# Editing a nanobody against a DUF1330 domain-containing protein

The target, a DUF1330 domain-containing protein from Pseudomonadota: MILKLTQDLSRGFVPWKEMYFENIARLEAIGGKLIFAGSEANDDNKMMVIMEFDSKEALQAFGGDEELKAKRAAAGALLETTVITPMSDESFY

The starting nanobody: QVQLQESGGGLVQAGGSLRLSCAVSGSISSIHVLGWYRQAPGKQREFVASITSSGTLDYRDSVKGRFTISRDNAKNTVYLQMNSLKPEDTAVYYCNAIEIKKRSRLNYKVYWGQGTQVTVSS

In silico complex, binder last:
């Protein structure tokens, strides 16, 4: 399952990027994988990721991981702005 | 190439202690994050603790204050000291390493050990 996640940041992209690299194995352990992450060239507080999850259960585990949410928030993610959009089965990368 | 081998698991009574070791073959200096994960039967593998190459520590909330991660670069070994063990800590414990080759691309490798069983009896 491929999804797009967009959200606003309060501390720019670099703190979020460092949080990601510290937690790669944690994401993989719940069946998630990052495909792409970046911020807008003209607004470092607007970011997007493309992620892949092994199953709906893996996506639900990601969405329900309160400790990971706290780490994302500490890295500057404004969680109230997070929008998750499923991508079509015809997606490729 | 990096290989990880865990040891130190076993059976222990609740309230007891264990120290897990993870021998790292290859250069530990290329590893950005070392960590411990655990998996109980029928459950997802879950994060326990990590230490970064800069020394930043992180712990799962339920083990904070009871477990301590550390490393010895001279011995190429990472440790998990587990104190005040509870039956809910029963799981296979896995050592984990992340080698980041290039931060501007998703160019990294994730390594897992084979696991060591920890069983905490009441």
């Amino acid at each position: 399952m491929i999804l797009k996640l967009t959200q606003d940041l309060s501390r720019g992209f670099v703190p979020w990027k460092e949080m990601y690299f510290e937690n790669i194995a944690r994401l993989e352990a719940i069946g998630g994988k990052l495909i792409f992450a970046g911020s807008e060239a003209n607004d470092d507080n607007k970011m997007m990721v493309i992620m892949e999850f092994d199953s709906k259960e893996a996506l639900q585990a990601f969405g329900g991981d309160e400790e990971l949410k706290a780490k994302r928030a500490a890295a500057g993610a404004l969680l109230e702005t997070t929008v998750i959009t499923p991508m079509s089965d015809e997606s490729f990368y | 190439q990096v290989q990880l081998q865990e040891s130190g698991g076993g059976l222990v009574q609740a309230g007891g202690s264990l120290r897990l070791s993870c021998a790292v073959s290859g250069s530990i200096s290329s590893i950005h994050v070392l960590g411990w994960y655990r998996q109980a039967p029928g459950k997802q593998r879950e994060f326990v603790a990590s230490i970064t190459s800069s020394g930043t520590l992180d712990y799962r909330d339920s083990v904070k204050g009871r477990f301590t991660i550390s490393r010895d670069n001279a011995k190429n070994t990472v440790y998990l000291q587990m104190n005040s063990l509870k039956p809910e800590d029963t799981a296979v414990y896995y050592c984990n390493a992340i080698e980041i080759k290039k931060r501007s691309r998703l160019n990294y490798k994730v390594y897992w050990g084979q696991g060591t069983q920890v069983t905490v009896s009441s």

The site is mostly helical. The target's Phe21, Ile24, Ala25 and Ala29 offer nonpolar surface among the charged Lys17, Glu18, Glu22, Arg26 and Glu28, while Glu67 and Lys71 contribute from farther along the chain.

All structures and outcomes here are inferred from computer predictions, not measured. Numbering is sequential along each chain, with no antibody scheme. Every edit is to the binder, and each variant is compared with the baseline, the best design so far.

## T52L/I98N/L106G

In CDR2, Thr52 rests against the target's Glu22. In CDR3, Ile98 contacts the target's Ile24 and Ala25, and Leu106 its Tyr20, Leu34 and Ile35. Would T52L/I98N/L106G lose grip on the target?

No, the predicted grip stays about the same, and the baseline stands. Leu52 still meets Glu22, but Asn98 makes only glancing contacts and Gly106 has no steady partner. New contacts elsewhere, including binder His32 against target Phe21, may compensate.

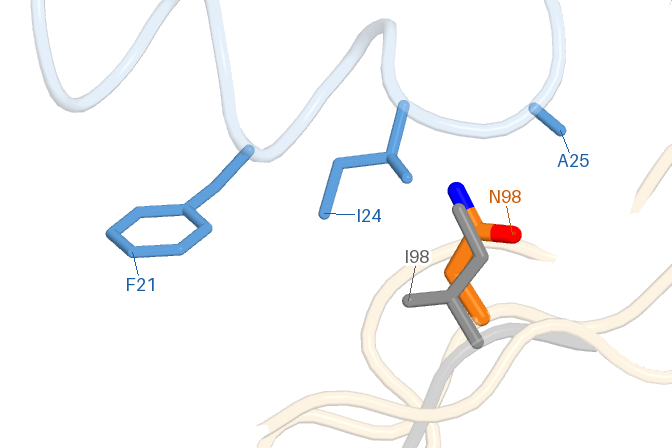
I98N beside the target's Phe21, Ile24 and Ala25, with the old side chain gray, the new one orange and target residues blue. In every panel, a dashed line is a polar contact in that particular model; the text counts only contacts that most of the models share.

## L106G

How would L106G alone, removing the side chain that meets the target's Tyr20, Leu34 and Ile35, change the interaction?

It likely wouldn't, by prediction, so the baseline stays. Gly106 only grazes target Phe21, while binder Trp112 gains a hydrogen bond to target Glu28. The leucine's packing seems dispensable.

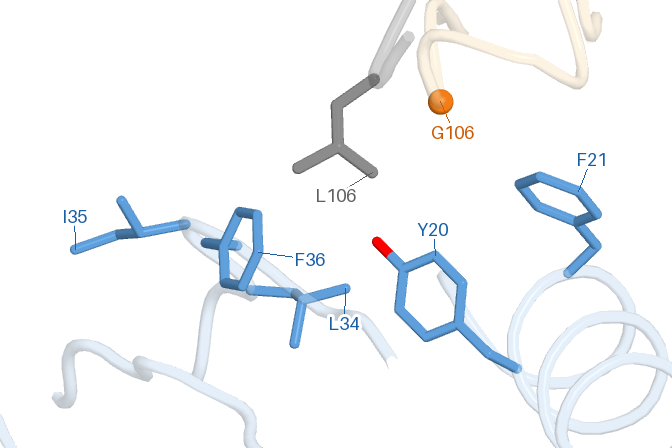
L106G with the target's Tyr20, Phe21, Leu34 and Ile35.

## H32Y

His32, in CDR1, has no steady target contact. Which word fits the binding of H32Y: stronger or weaker?

Stronger, in the model, and this becomes the baseline. Tyr32 lies against target Phe21, where its larger ring probably covers more nonpolar surface. Binder Tyr108 also settles against target Glu28, though Trp112 leaves target Ala25.

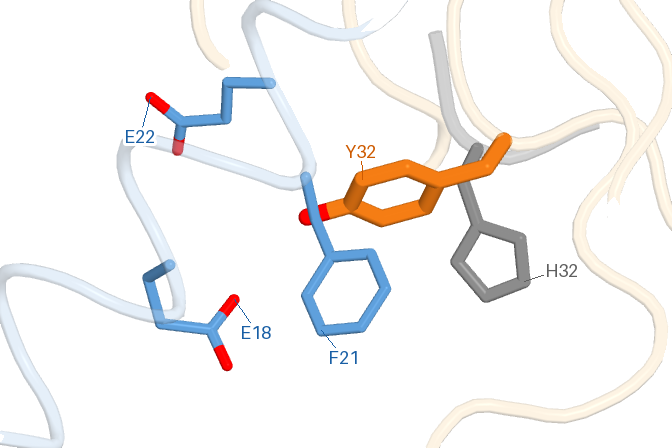
H32Y with the target's Glu18, Phe21 and Glu22.

## R103D

Arg103, in CDR3, forms a salt bridge with the target's Glu18 and leans on its Phe21. Would R103D compromise the hold?

Yes, the predicted hold weakens, and the edit is dropped. Asp103 merely brushes target Lys17, and binder Tyr108 loses its hydrogen bond to target Glu28. A short, negative side chain presumably can neither pair with Glu18 nor cover Phe21.

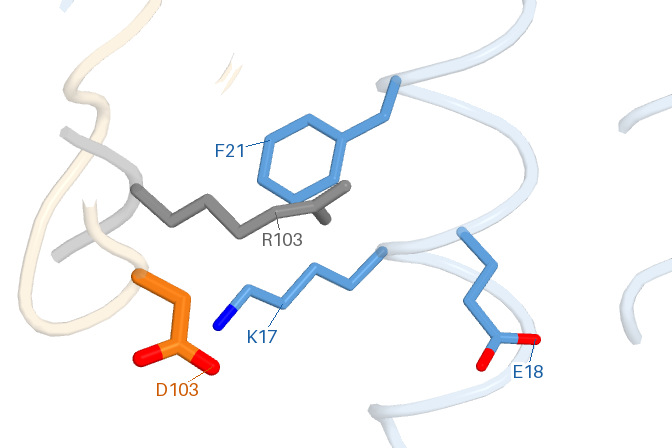
R103D with the target's Lys17, Glu18 and Phe21.

## N96Y

Asn96, at the base of CDR3, just grazes the target's Ala25. Would N96Y lose grip?

Yes, the computed grip loosens greatly, and the baseline stays. The model cannot place this variant with confidence, so there are no contacts to interpret. Perhaps a tyrosine has no room so near the helix.

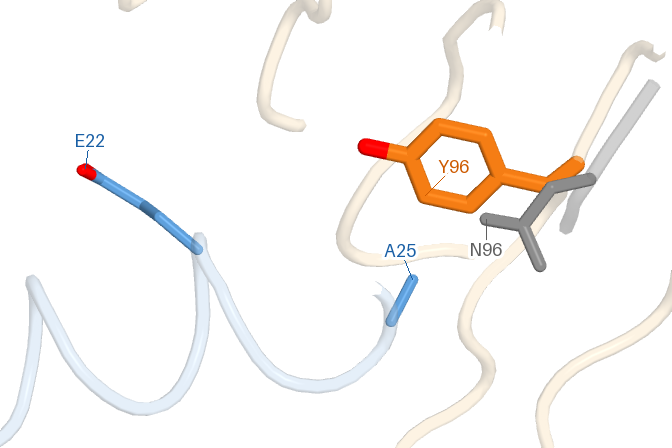
N96Y with the target's Glu22 and Ala25.

## I98P

Ile98 sits against the target's Ile24 and Ala25. How would I98P change the interaction?

It is predicted to weaken it, so isoleucine stays. Pro98 has no steady target contact, and binder Tyr108 again parts from target Glu28. Proline restricts the backbone and lacks an amide hydrogen, so it may distort CDR3.

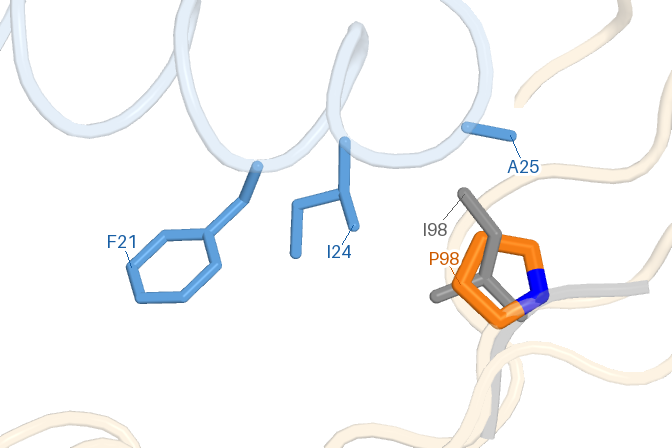
I98P with the target's Phe21, Ile24 and Ala25.

## I100M

Ile100, in CDR3, presses against the target's Phe21. Is the binding of I100M stronger or weaker?

Weaker, by prediction, and the edit is discarded. Met100 still reaches Phe21, but binder Arg103 slips off that ring, and Tyr108 switches its hydrogen bond from target Glu28 to Tyr20. Branched isoleucine may brace the loop better than flexible methionine.

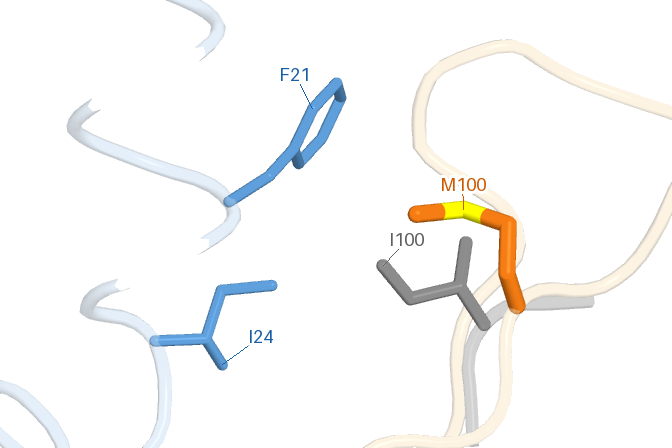
I100M with the target's Phe21 and Ile24.

## L106W

In the current baseline, Leu106 touches the target's Tyr20 and Phe21. Would L106W compromise the hold?

Yes, the modelled hold suffers, and the baseline stays. Trp106 contacts target Lys17 and Phe21, but binder Arg103 loses both Glu18 and Phe21, and Tyr108 loses its bond to Glu28. Since glycine is tolerated here, the bulky ring probably displaces more useful contacts.

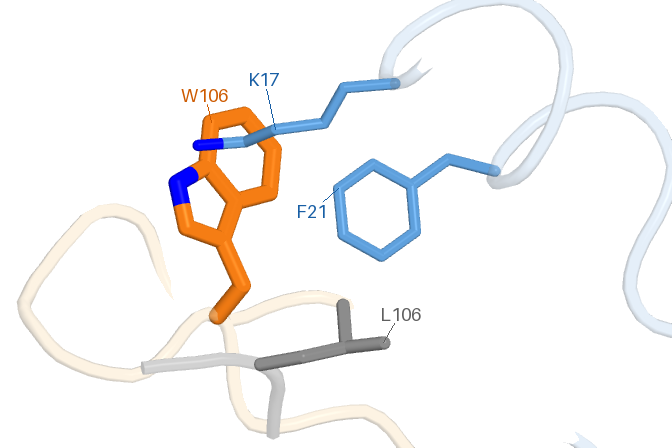
L106W with the target's Lys17 and Phe21, the old binder laid onto the new pose.

## V110L

Valine 110, late in CDR3, makes only light contact with the target's Ile24, Ala25 and Glu28. Would V110L lose grip?

No, the predicted grip tightens, giving a new baseline. Leu110 nestles against Ala25 and Glu28. One extra carbon seems to close a gap that valine leaves open.

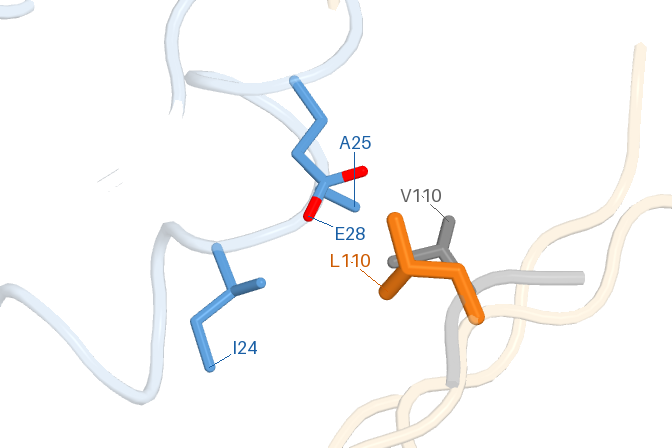
V110L with the target's Ile24, Ala25 and Glu28.

## D58Y

Asp58, in CDR2, forms a salt bridge with the target's Lys71. How would D58Y change the interaction?

It would weaken it sharply, the model predicts, so aspartate stays. Tyr58 rests on target Glu22 and hydrogen-bonds to it, but this apparently cannot replace the charge pair with Lys71.

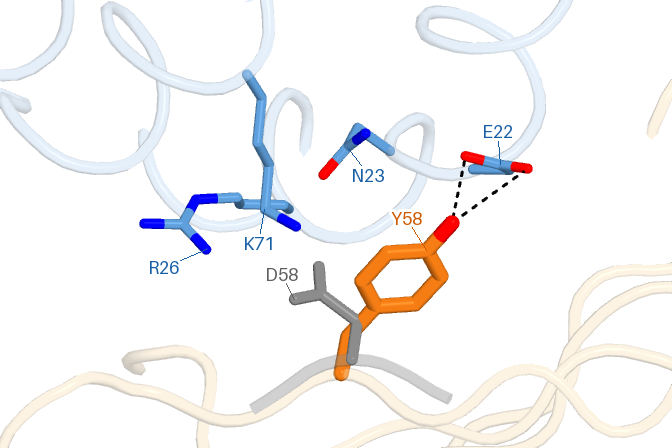
D58Y with the target's Glu22, Arg26 and Lys71.

## T52E

Thr52 lies against the target's Glu22. Should we expect stronger or weaker binding from T52E?

Weaker, as computed, and the edit is dropped. Glu52 keeps the contact but brings two negative charges together, and their repulsion is the likely cost.

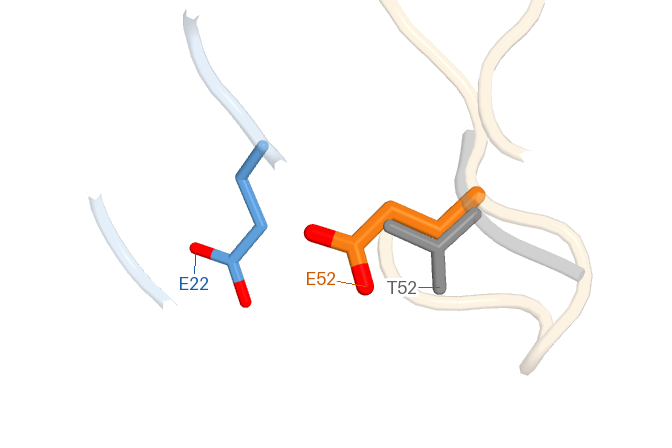
T52E with the target's Glu22.

## V33F

Val33, in CDR1, skims the target's Phe21 and Glu22. Would V33F compromise the hold?

Yes, the predicted hold is far weaker, and valine stays. No reliable binding arrangement emerges, so crowding by the phenyl ring is only a guess. Light contact need not mean spare room.

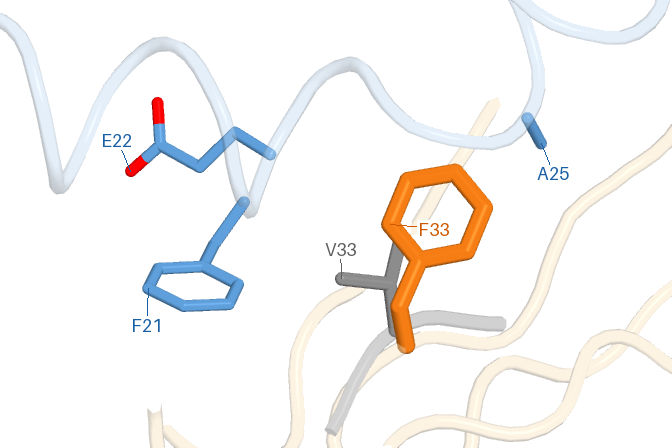
V33F with the target's Phe21, Glu22 and Ala25.

## Y108W

Tyr108, in CDR3, lies on the target's Ile24 and Glu28 and hydrogen-bonds to Glu28. Would Y108W lose grip?

Yes, the modelled grip loosens greatly, and the baseline stays. Trp108 retains the packing but hydrogen-bonds to target Tyr20 instead. Tyrosine's hydroxyl seems well placed for Glu28, a bond also missing from the R103D, I98P, I100M and L106W variants.

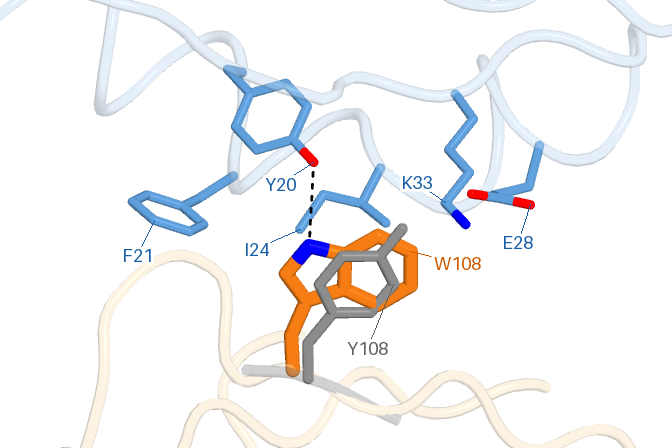
Y108W with the target's Tyr20, Ile24 and Glu28.

## T52L/K102N/L106G

Thr52 meets the target's Glu22, Leu106 meets its Tyr20 and Phe21, and Lys102 in CDR3 has no steady partner. How would T52L/K102N/L106G change the interaction?

It is predicted to strengthen it, and all three edits join the baseline. Leu52 stays on Glu22, Asn102 remains free, and Gly106 just brushes Phe21. Framework Arg45 regains contact with target Ala29. These contacts do not clearly explain the gain, and no single edit can take the credit.

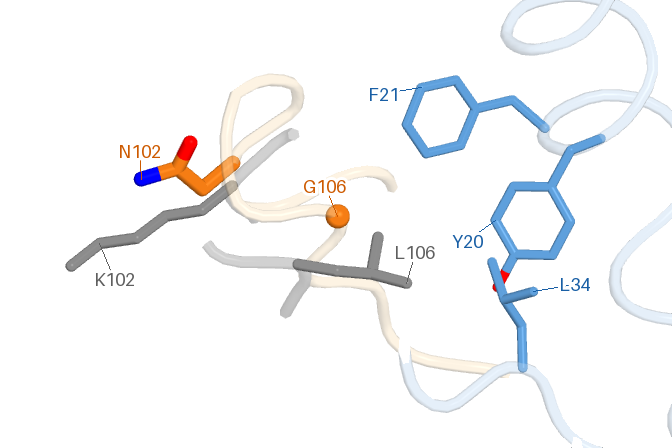
L106G and K102N with the target's Tyr20, Phe21 and Leu34.

## S53N

Ser53, in CDR2, makes no lasting contact with the target. Is the binding of S53N stronger or weaker?

Neither: it is predicted to be about equal, so serine stays. Asn53 also finds no partner, probably because this position lies outside the interface.

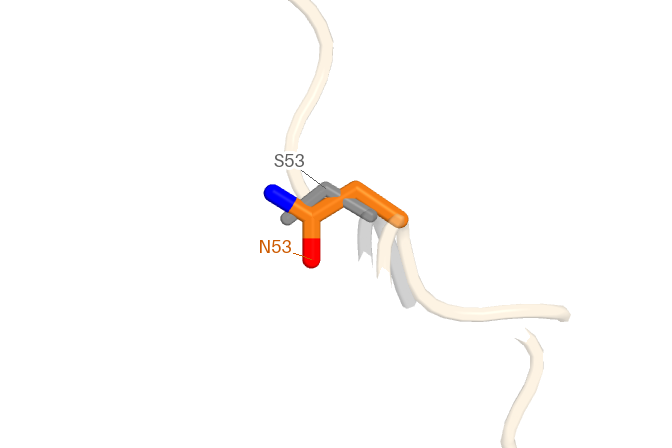
S53N, with no target residue near enough to draw.

## I98N

Ile98 still rests on the target's Ile24 and Ala25. Would I98N, now made alone, compromise the hold?

No, the predicted hold tightens, and this becomes the baseline. Asn98 hydrogen-bonds to the backbone of target Phe21, while binder Leu110 extends onto Ile24. The earlier variant carrying I98N lacked that bond and still had His32 and Val110. The benefit may therefore depend on neighbors, with Leu110 covering surface that isoleucine gives up.

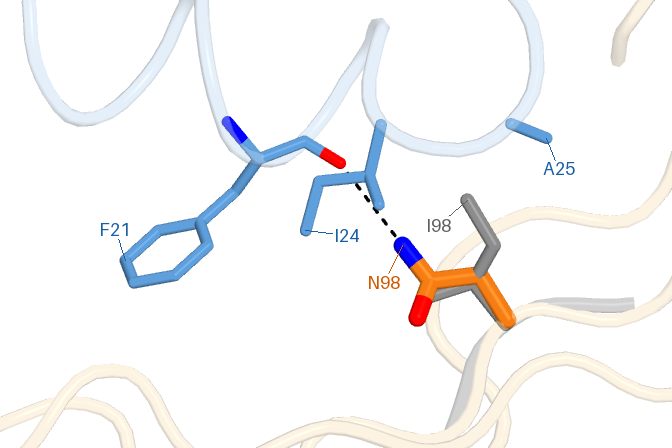
I98N with the target's Phe21, Ile24 and Ala25.

## What this target wants from a binder

The best design carries H32Y/T52L/I98N/K102N/L106G/V110L. It is predicted to bind far better than the starting nanobody, with a confidently modelled interface.

Its sequence: QVQLQESGGGLVQAGGSLRLSCAVSGSISSIYVLGWYRQAPGKQREFVASILSSGTLDYRDSVKGRFTISRDNAKNTVYLQMNSLKPEDTAVYYCNANEIKNRSRGNYKLYWGQGTQVTVSS

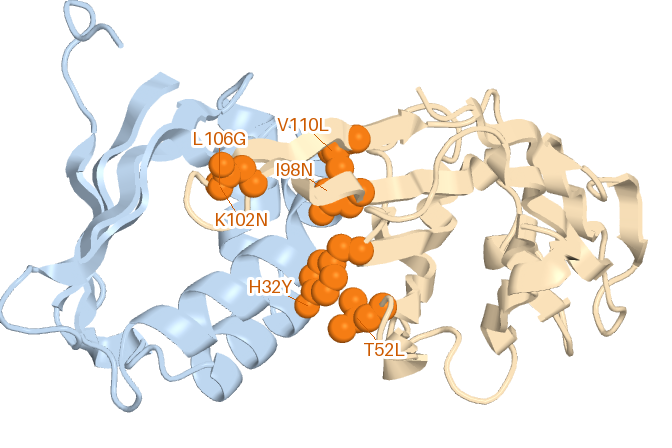
The final complex, with the target pale blue, the binder pale orange and side chains that differ from the start as orange spheres.

The predictions favor covering the target's Phe21 with the binder's Tyr32, Ile100 and Arg103, and its Ile24 and Ala25 with a leucine at 110. In that setting, they prefer asparagine at 98, bonded to the Phe21 backbone. The binder's framework Tyr37, Arg45 and Phe47 cover the target's Ala25, Arg26 and Ala29, though their importance is untested.

They also favor matched polar partners: binder Arg103 for target Glu18, Asp58 for target Lys71, and the Tyr108 hydroxyl for target Glu28. Binder position 52 suits an uncharged side chain beside target Glu22, and position 106 needs no side chain at all.

They argue against acidic residues at binder positions 52 and 103, proline at 98, methionine at 100, and larger aromatic side chains at 33, 58, 96, 106 and 108. In these models, added bulk pays where it appears to fill a gap while leaving the existing polar pairs intact.